The starting design is an antibody Fv against a protein containing the C-terminal domain of transcriptional coactivator p15 (PC4).

Target: MPYDKGLDVETFKEVKEFNETRITIGVFSYNGGNKKLQLTRENLDQTGEWRFTKLGRMTKDEAKEIIPIMGRAIENM

Starting design: VH: EVKLVESGEGLVKPGGSLKLSCAASGFTFSNYQMSWVRQTPEKRLDWVAYILKSGSRSYYADTVKGRFTISRDNARNTLYLQMSSLKSEDTAMYYCTRKDNTNNLMVMDVWGTGTTVTVSS VL: DIVMTQSQKFMSTSVGDRVSVTCKASQNVDTFLAWYQQKSGQSPKVVIYSASRRYSGVPDRFTGSGSGTDFTLTISNVQSEDLAEYFCHQGRRVRSTFGGGTKLEIK

Predicted starting complex, target first:
């Protein structure tokens, strides 16, 4: 079966914004399945729009700030 | 105590210039993005300008682009708004605002007391 | 720009009541929605962020709900100190925008 966006339910979402990038921590359940943690990254472009990009490598400061958010996300899984 | 205090209030004629300052205290100023938000006499809140924590990039509302310049001096814990080519519709209370960095959310968690700009013939 | 609409400009209520202030976004803003309270003669203060989370020090009687385009601030057991104007605000983009405000009057 191809991916169906309508079957993907988001049950947790928090965003952590750094200077020119932000990381979103989400919890999703696809088609009534197990809840799964997702991390996504957006970068701020020169027009003030947030554009999705690869998560890539995180700095130490980014990782430290994400840990408590992931803890809260797990409590909702 | 976290504080933002604006200054530079004035009555100016259309086409005039005015520079606003905002003194920050009680927090590490260089760790926060900052904004100017104005409240019109009709009580409408309008975002005016936003500056990254380093001052490397700034963003403006279309209504002020090319006329206003936001800047910051991180050594002096001060945010600025240089206003030029002022119009009657720029009449408002101007607030200095701090973007939340504790939760890193898109909210302004600290607002100054505001300073009044009146543009009138 | 994303237009934020608060259809009720004025609401009148009594101490102890429940009141709901609505806000509609012209585009999906996810949960990048905040509620600001402004009392007469004061600067705005954030009370709700991320659509539904109370900011530090905000009483439990304030609750936010919604996501996407439709949002509600609910004040239960209204107190006299809740007399204020309430503004919604989208922070989905740097070019953020405010609703027109809803003034809550307490009898």
């Amino acid at each position: 079966m191809p991916y169906d966006k309508g079957l993907d339910v988001e049950t947790f979402k928090e965003v952590k914004e750094f200077n020119e990038t932000r990381i979103t921590i989400g919890v999703f359940s696809y088609n009534g399945g197990n809840k799964k943690l997702q991390l996504t990254r957006e970068n701020l472009d020169q027009t003030g729009e947030w554009r999705f990009t690869k998560l890539g490598r995180m700095t130490k400061d980014e990782a430290k700030e994400i840990i408590p958010i992931m803890g809260r996300a797990i409590e909702n899984m | 105590e976290v504080k933002l205090v604006e200054s530079g209030e004035g009555l100016v004629k259309p086409g005039g210039s005015l520079k606003l300052s905002c003194a920050a205290s009680g927090f590490t100023f260089s760790n926060y993005q900052m904004s100017w938000v104005r409240q019109t006499p009709e009580k409408r809140l309008d975002w005016v300008a936003y500056i990254l924590k380093s001052g490397s990039r700034s963003y403006y509302a279309d209504t002020v682009k090319g006329r206003f310049t936001i800047s910051r001096d991180n050594a002096r814990n001060t945010l600025y708004l240089q206003m030029s080519s002022l119009k009657s519709e720029d009449t408002a209370m101007y607030y200095c605002t701090r973007k939340d960095n504790t939760n890193n959310l898109m909210v302004m968690d600290v607002w100054g007391t505001g300073t009044t700009v009146t543009v009138s013939s | 720009d994303i237009v934020m609409t608060q259809s009720q400009k004025f609401m009148s209520t009594s101490v102890g009541d429940r009141v709901s202030v609505t806000c509609k976004a012209s585009q999906n803003v996810d949960t990048f929605l905040a509620w600001y309270q402004q009392k007469s003669g004061q600067s705005p203060k954030v009370v709700i962020y991320s659509a539904s989370r109370r900011y530090s020090g905000v009483p439990d009687r304030f609750t936010g709900s919604g996501s996407g385009t439709d949002f509600t601030l609910t004040i239960s057991n209204v107190q006299s100190e809740d007399l204020a104007e309430y503004f919604c605000h989208q922070g989905r983009r740097v070019r953020s925008t405010f609703g027109g405000g809803t003034k809550l009057e307490i009898k």

Numbering runs sequentially along each chain. The Fv sits on the target's strands and loops. Its heavy chain covers target E17 to E20 and L44 to G48, while its light chain reaches target K13, V15, R22 and E49. All structures and binding changes here are a computational model's predictions, not observations.

## Heavy-chain 57

What does R57E do in CDR-H2, where the arginine forms a salt bridge with target E20 and hydrogen-bonds to the backbone of L44 and D45? Computed binding drops sharply, and the variant cannot be placed reliably. Glutamate cannot donate those bonds and probably repels E20.

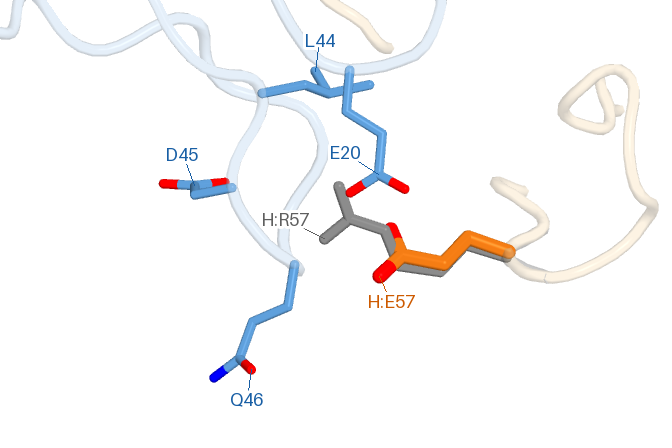
Heavy-chain R57E overlaid on the earlier pose near target E20, L44 and D45, with the old side chain gray, the new orange and the target blue. Throughout, dashed lines are the polar contacts of just the one model drawn; the text counts only contacts that most of the models share.

## Light-chain 93 and 94

How do R93M and V94M fare in CDR-L3? R93 pairs with target E49, while V94 rests against target L44 and G48 and shares a backbone hydrogen bond with G48. The modelled interaction weakens, leaving the pose uncertain. Methionine may fit valine's spot poorly, but either substitution could be responsible.

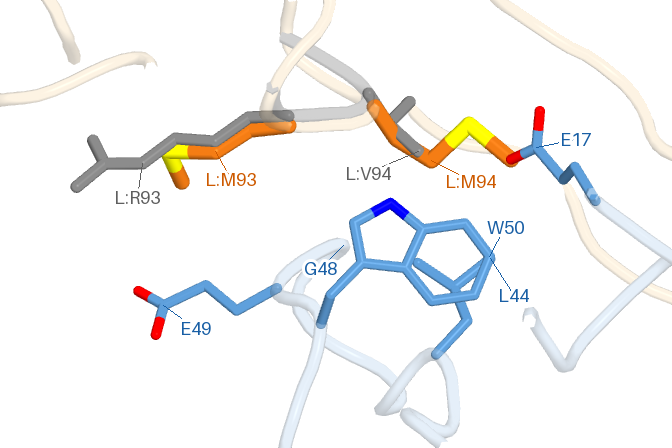
Light-chain R93M and V94M near target L44, G48 and E49.

## Light-chain 93

What if R93D reverses the charge salt-bridged to target E49? Computed binding goes up, making this the running best. D93 still lies against E49 and hydrogen-bonds to the target W50 backbone, while light-chain R92 no longer crowds the positive target R22. Those changes apparently outweigh the lost bridge.

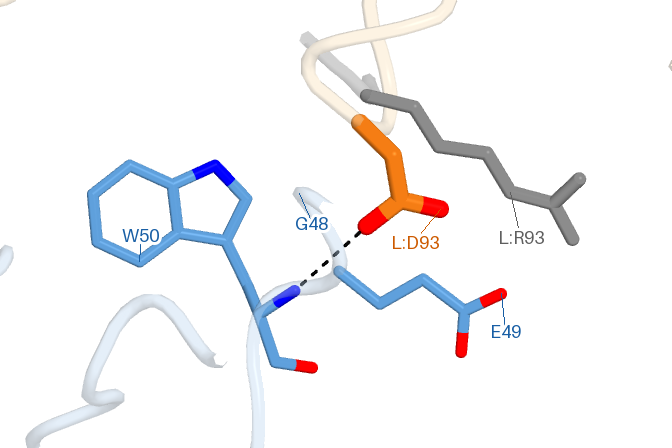
Light-chain R93D beside target E49 and W50.

## Heavy-chain 106 and light-chain 32

What follows from heavy-chain M106L with light-chain F32Y? M106 touches target V15 and E17, and F32 touches target V15 and R22. The modelled interaction gets stronger, and both are carried forward. Those contacts survive, and tyrosine adds a hydrogen bond to R22, though heavy-chain K53 loses one to target N19. The new hydroxyl plausibly helps, but leucine may contribute too.

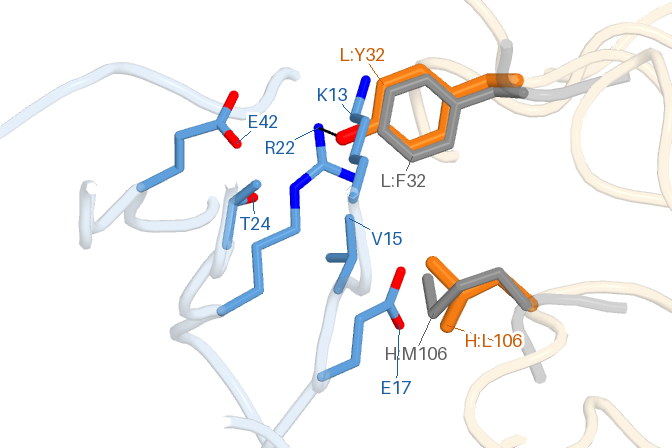
Light-chain F32Y and heavy-chain M106L around target V15, E17 and R22.

## Heavy-chain 103 and 104

How about N103G and N104G in CDR-H3? N103 has no steady contact, and N104 only grazes target E14 to K16, I69 and R72. Computed binding holds about level, so the running best stays. The glycines brush target E14 and V15, suggesting the asparagines add little here.

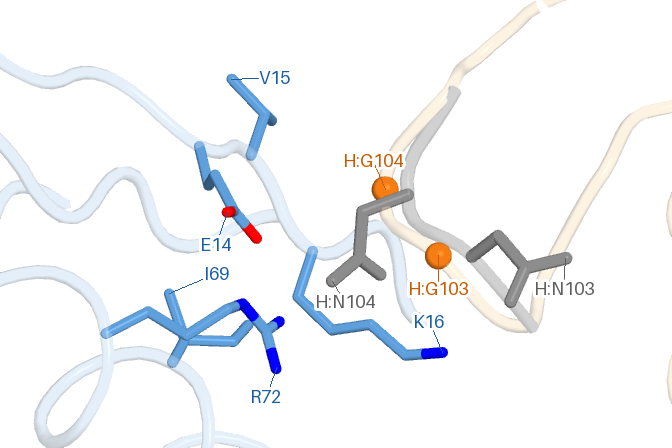
Heavy-chain N103G and N104G near target E14, V15 and K16.

## Heavy-chain 101

What does N101T do to a residue with a backbone hydrogen bond to target K16? The modelled interaction is essentially unchanged, and the substitution is set aside. Threonine keeps the bond and adds contact with target E17, apparently too little to matter alone.

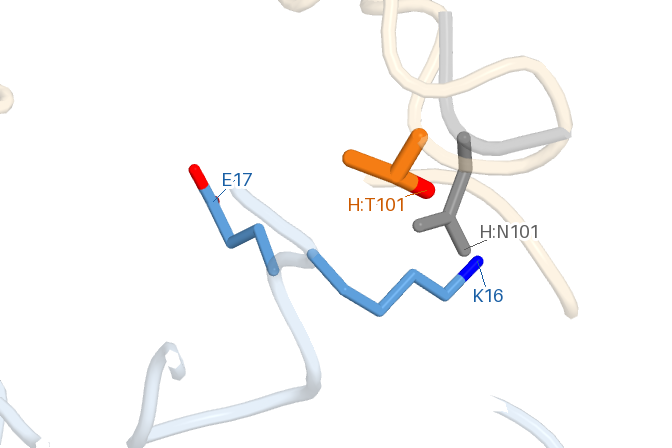
Heavy-chain N101T beside target K16 and E17.

## Light-chain 92

What happens with R92V, where arginine has a backbone hydrogen bond to target R22? Computed binding stays about the same, and arginine is retained. Valine only skims target R22 and W50, and light-chain Y32 loses its hold on R22. New heavy-chain contacts with target V15, N19 and L44 may compensate.

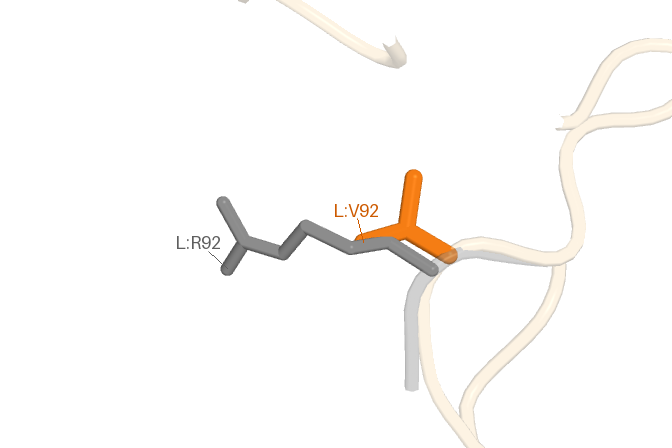
Light-chain R92V, with no target residue close enough to draw.

## Light-chain 31

How does T31Q fare in CDR-L1, where threonine lightly touches target K13? The modelled interaction gets weaker. Glutamine makes similarly faint contact, but neighbouring light-chain D30 loses its salt bridge with K13, a likely cause.

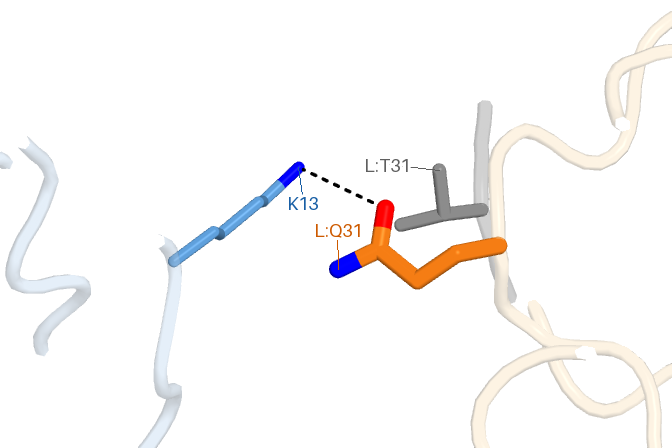
Light-chain T31Q beside target K13.

## Heavy-chain 54 and 101

What about S54D together with N101T? S54 grazes target N19, and N101 has its backbone bond to target K16. Computed binding rises, and the pair joins the running best. D54 hydrogen-bonds to N19, heavy-chain K53 regains its backbone bond there, and T101 touches target E17. Since N101T alone changed little, the gain probably comes from aspartate or the combination.

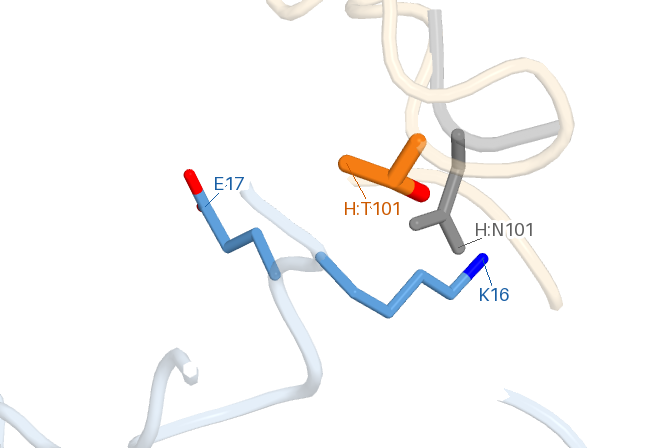
Heavy-chain N101T near target K16 and E17.

## Heavy-chain 101 and light-chain 92

What comes of heavy-chain T101N with light-chain R92W? T101 contacts target K16 and E17, and R92 has its backbone bond to target R22. The modelled interaction becomes much weaker, with no dependable pose. Asparagine was tolerated earlier, so tryptophan's bulk is the likelier culprit, though it is not tested alone.

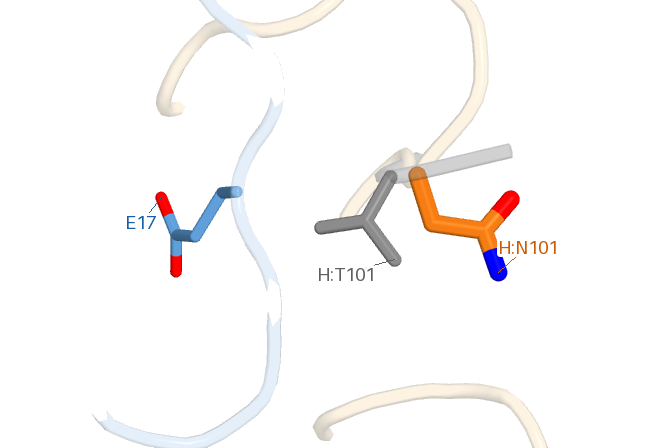
Heavy-chain T101N overlaid on the earlier pose beside target E17.

## Light-chain 31 and 32

How do T31K and Y32Q perform? T31 now hydrogen-bonds to target K13, while Y32 lies against target V15 and R22 and bonds to the latter. Computed binding falls steeply, and the placement is unresolved. Lysine may repel K13, and glutamine lacks the ring's broad contact surface.

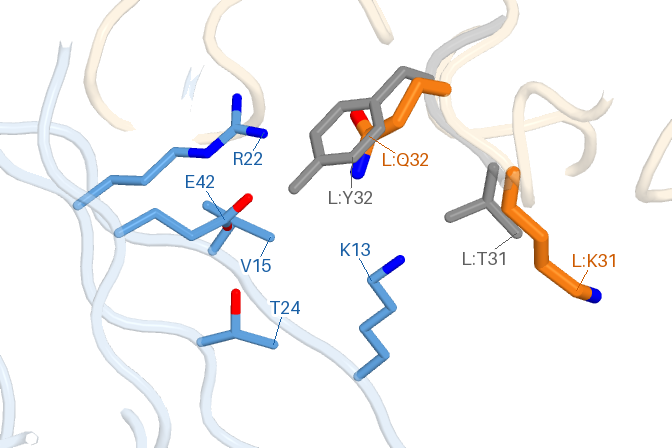
Light-chain T31K and Y32Q overlaid on the earlier pose near target K13, V15 and R22.

## Light-chain 92

What does R92V do in the current running best, where R92 still has its backbone bond to target R22? The modelled interaction weakens greatly. As before, valine only skims the target and light-chain Y32 lets go of R22. This time heavy-chain T101 also loses target E17, and light-chain D93 sits near the like-charged target E49. These shifts may explain why the same substitution behaves differently in a different background.

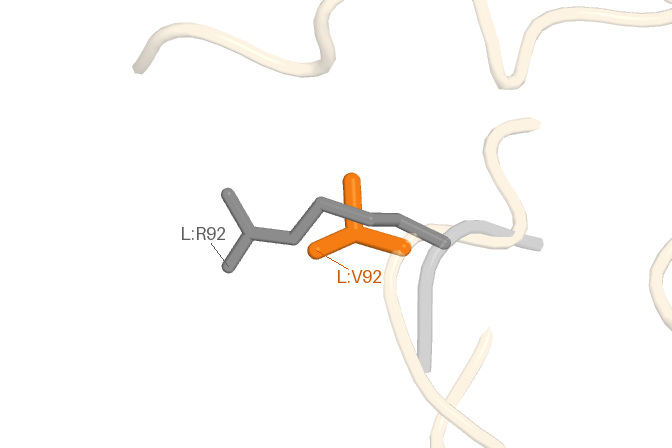
Light-chain R92V, with no target residue within drawing range.

## Heavy-chain 52 and 53

What is the effect of L52Y and K53Y? L52 rests on target N19 and E20, and K53 has a backbone bond to N19. Computed binding goes far down, and no trustworthy pose emerges. Two large rings may crowd this target loop.

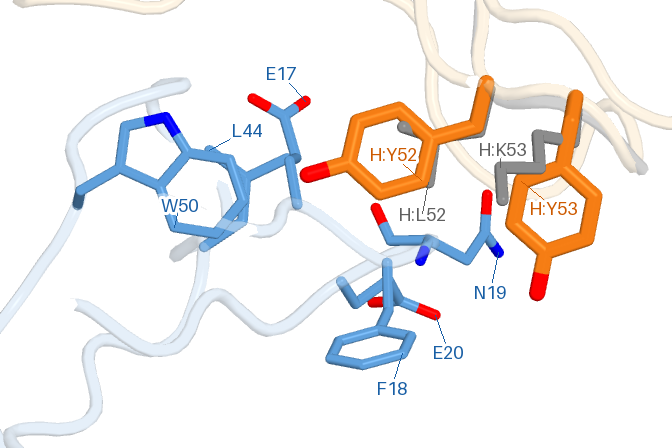
Heavy-chain L52Y and K53Y overlaid on the earlier pose near target N19 and E20.

## Heavy-chain 104 and light-chain 32

What if heavy-chain N104Y accompanies light-chain Y32Q? N104 makes only glancing contacts, while Y32 engages target V15 and R22. The modelled interaction is much weaker. Y104 settles against target E14, but Q32 loses V15 and scarcely reaches R22. Both Y32Q designs suffer, which points to the missing ring without isolating it.

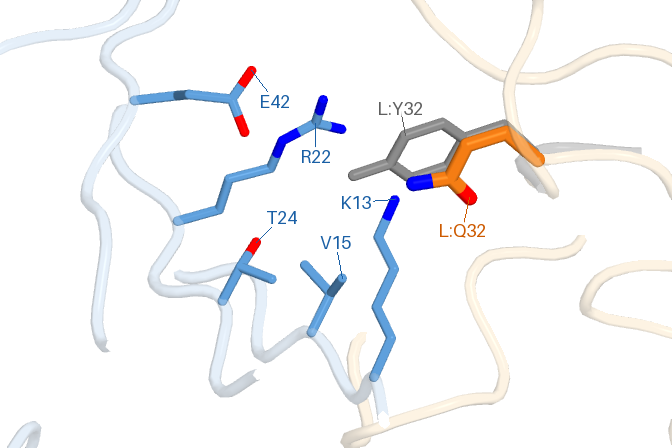
Light-chain Y32Q near target V15 and R22.

## Heavy-chain 33 and 104

How do Q33H and N104G fare? Q33, in CDR-H1, hydrogen-bonds to the target F18 backbone, and N104 just grazes the target. Computed binding goes down. H33 keeps the bond and touches target E17 and N19, but heavy-chain K53 loses target N19 and heavy-chain Y59 loses target Q46. Histidine may disturb its neighbours, although glycine could share the blame.

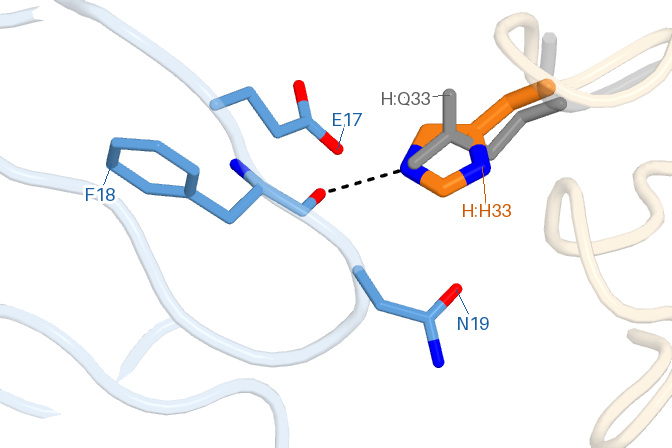
Heavy-chain Q33H beside target E17, F18 and N19.

## Heavy-chain 53 and 104

What about K53A, at a backbone bond to target N19, paired with N104G at the lightly touching asparagine? The modelled interaction weakens. Alanine preserves the bond, but heavy-chain Y50 loses its hydrogen bond to target E17. Lysine may support this region indirectly, or glycine may loosen CDR-H3.

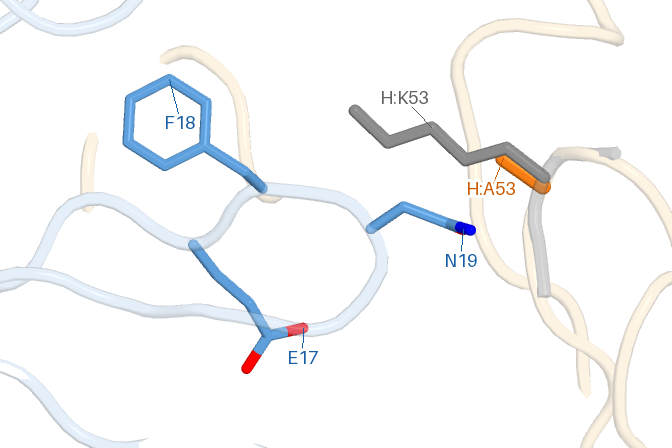
Heavy-chain K53A near target E17, F18 and N19.

## Heavy-chain 102

What does T102N change at a residue that brushes target K16? Computed binding declines. Asparagine brushes K16 too, and light-chain D30 even moves away from the like-charged target E10, so the contacts do not explain the loss.

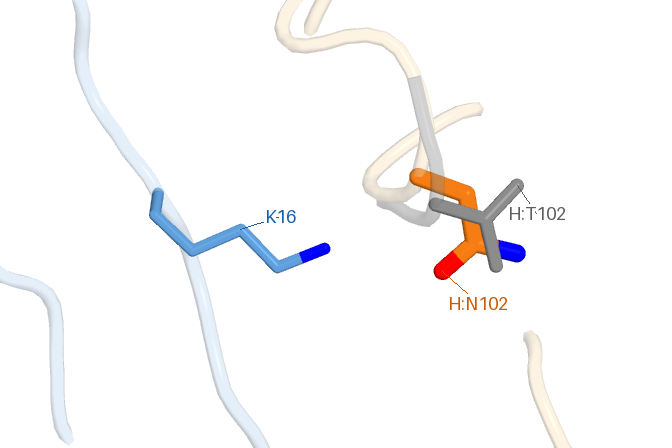
Heavy-chain T102N beside target K16.

## The final design

The overall best carries heavy-chain S54D, N101T and M106L with light-chain F32Y and R93D. Its computed binding is far stronger than the starting design's, and its interface is predicted with moderate confidence.

Final design: VH: EVKLVESGEGLVKPGGSLKLSCAASGFTFSNYQMSWVRQTPEKRLDWVAYILKDGSRSYYADTVKGRFTISRDNARNTLYLQMSSLKSEDTAMYYCTRKDTTNNLLVMDVWGTGTTVTVSS VL: DIVMTQSQKFMSTSVGDRVSVTCKASQNVDTYLAWYQQKSGQSPKVVIYSASRRYSGVPDRFTGSGSGTDFTLTISNVQSEDLAEYFCHQGRDVRSTFGGGTKLEIK

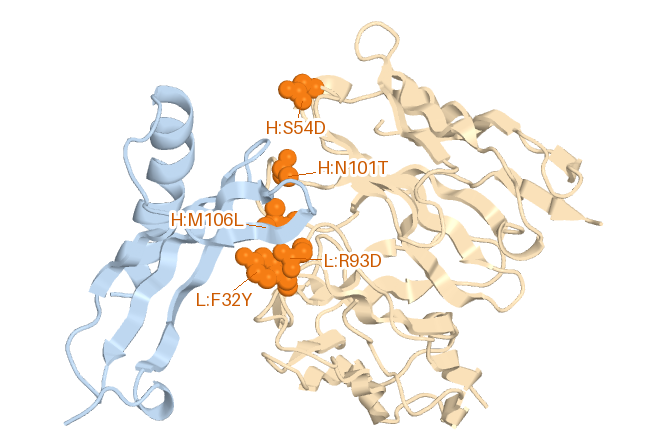
The final complex, with the target pale blue, the binder pale orange and the changed side chains as orange spheres.

## What the target wants

Around target E17 to E20, the predictions favor hydrogen-bonding partners at heavy-chain Q33, Y50 and D54, a positive K99 against target E17, and moderately sized nonpolar side chains at heavy-chain L52 and L106. Heavy-chain Y59 and light-chain V94 cover target L44 and G48.

Elsewhere on the light chain, they favor a ring at 32, with tyrosine bonding to target R22, and acidic D30 beside small, polar T31 at target K13. At 93, aspartate bonded to the target W50 backbone is preferred to arginine's salt bridge. Arginine is the safest choice at 92.

The predictions argue against glutamate at heavy-chain 57, paired tyrosines at heavy-chain 52 and 53, longer side chains at light-chain 31, and giving up the ring at light-chain 32. Even lightly touching positions, such as heavy-chain T102, are not necessarily free to change.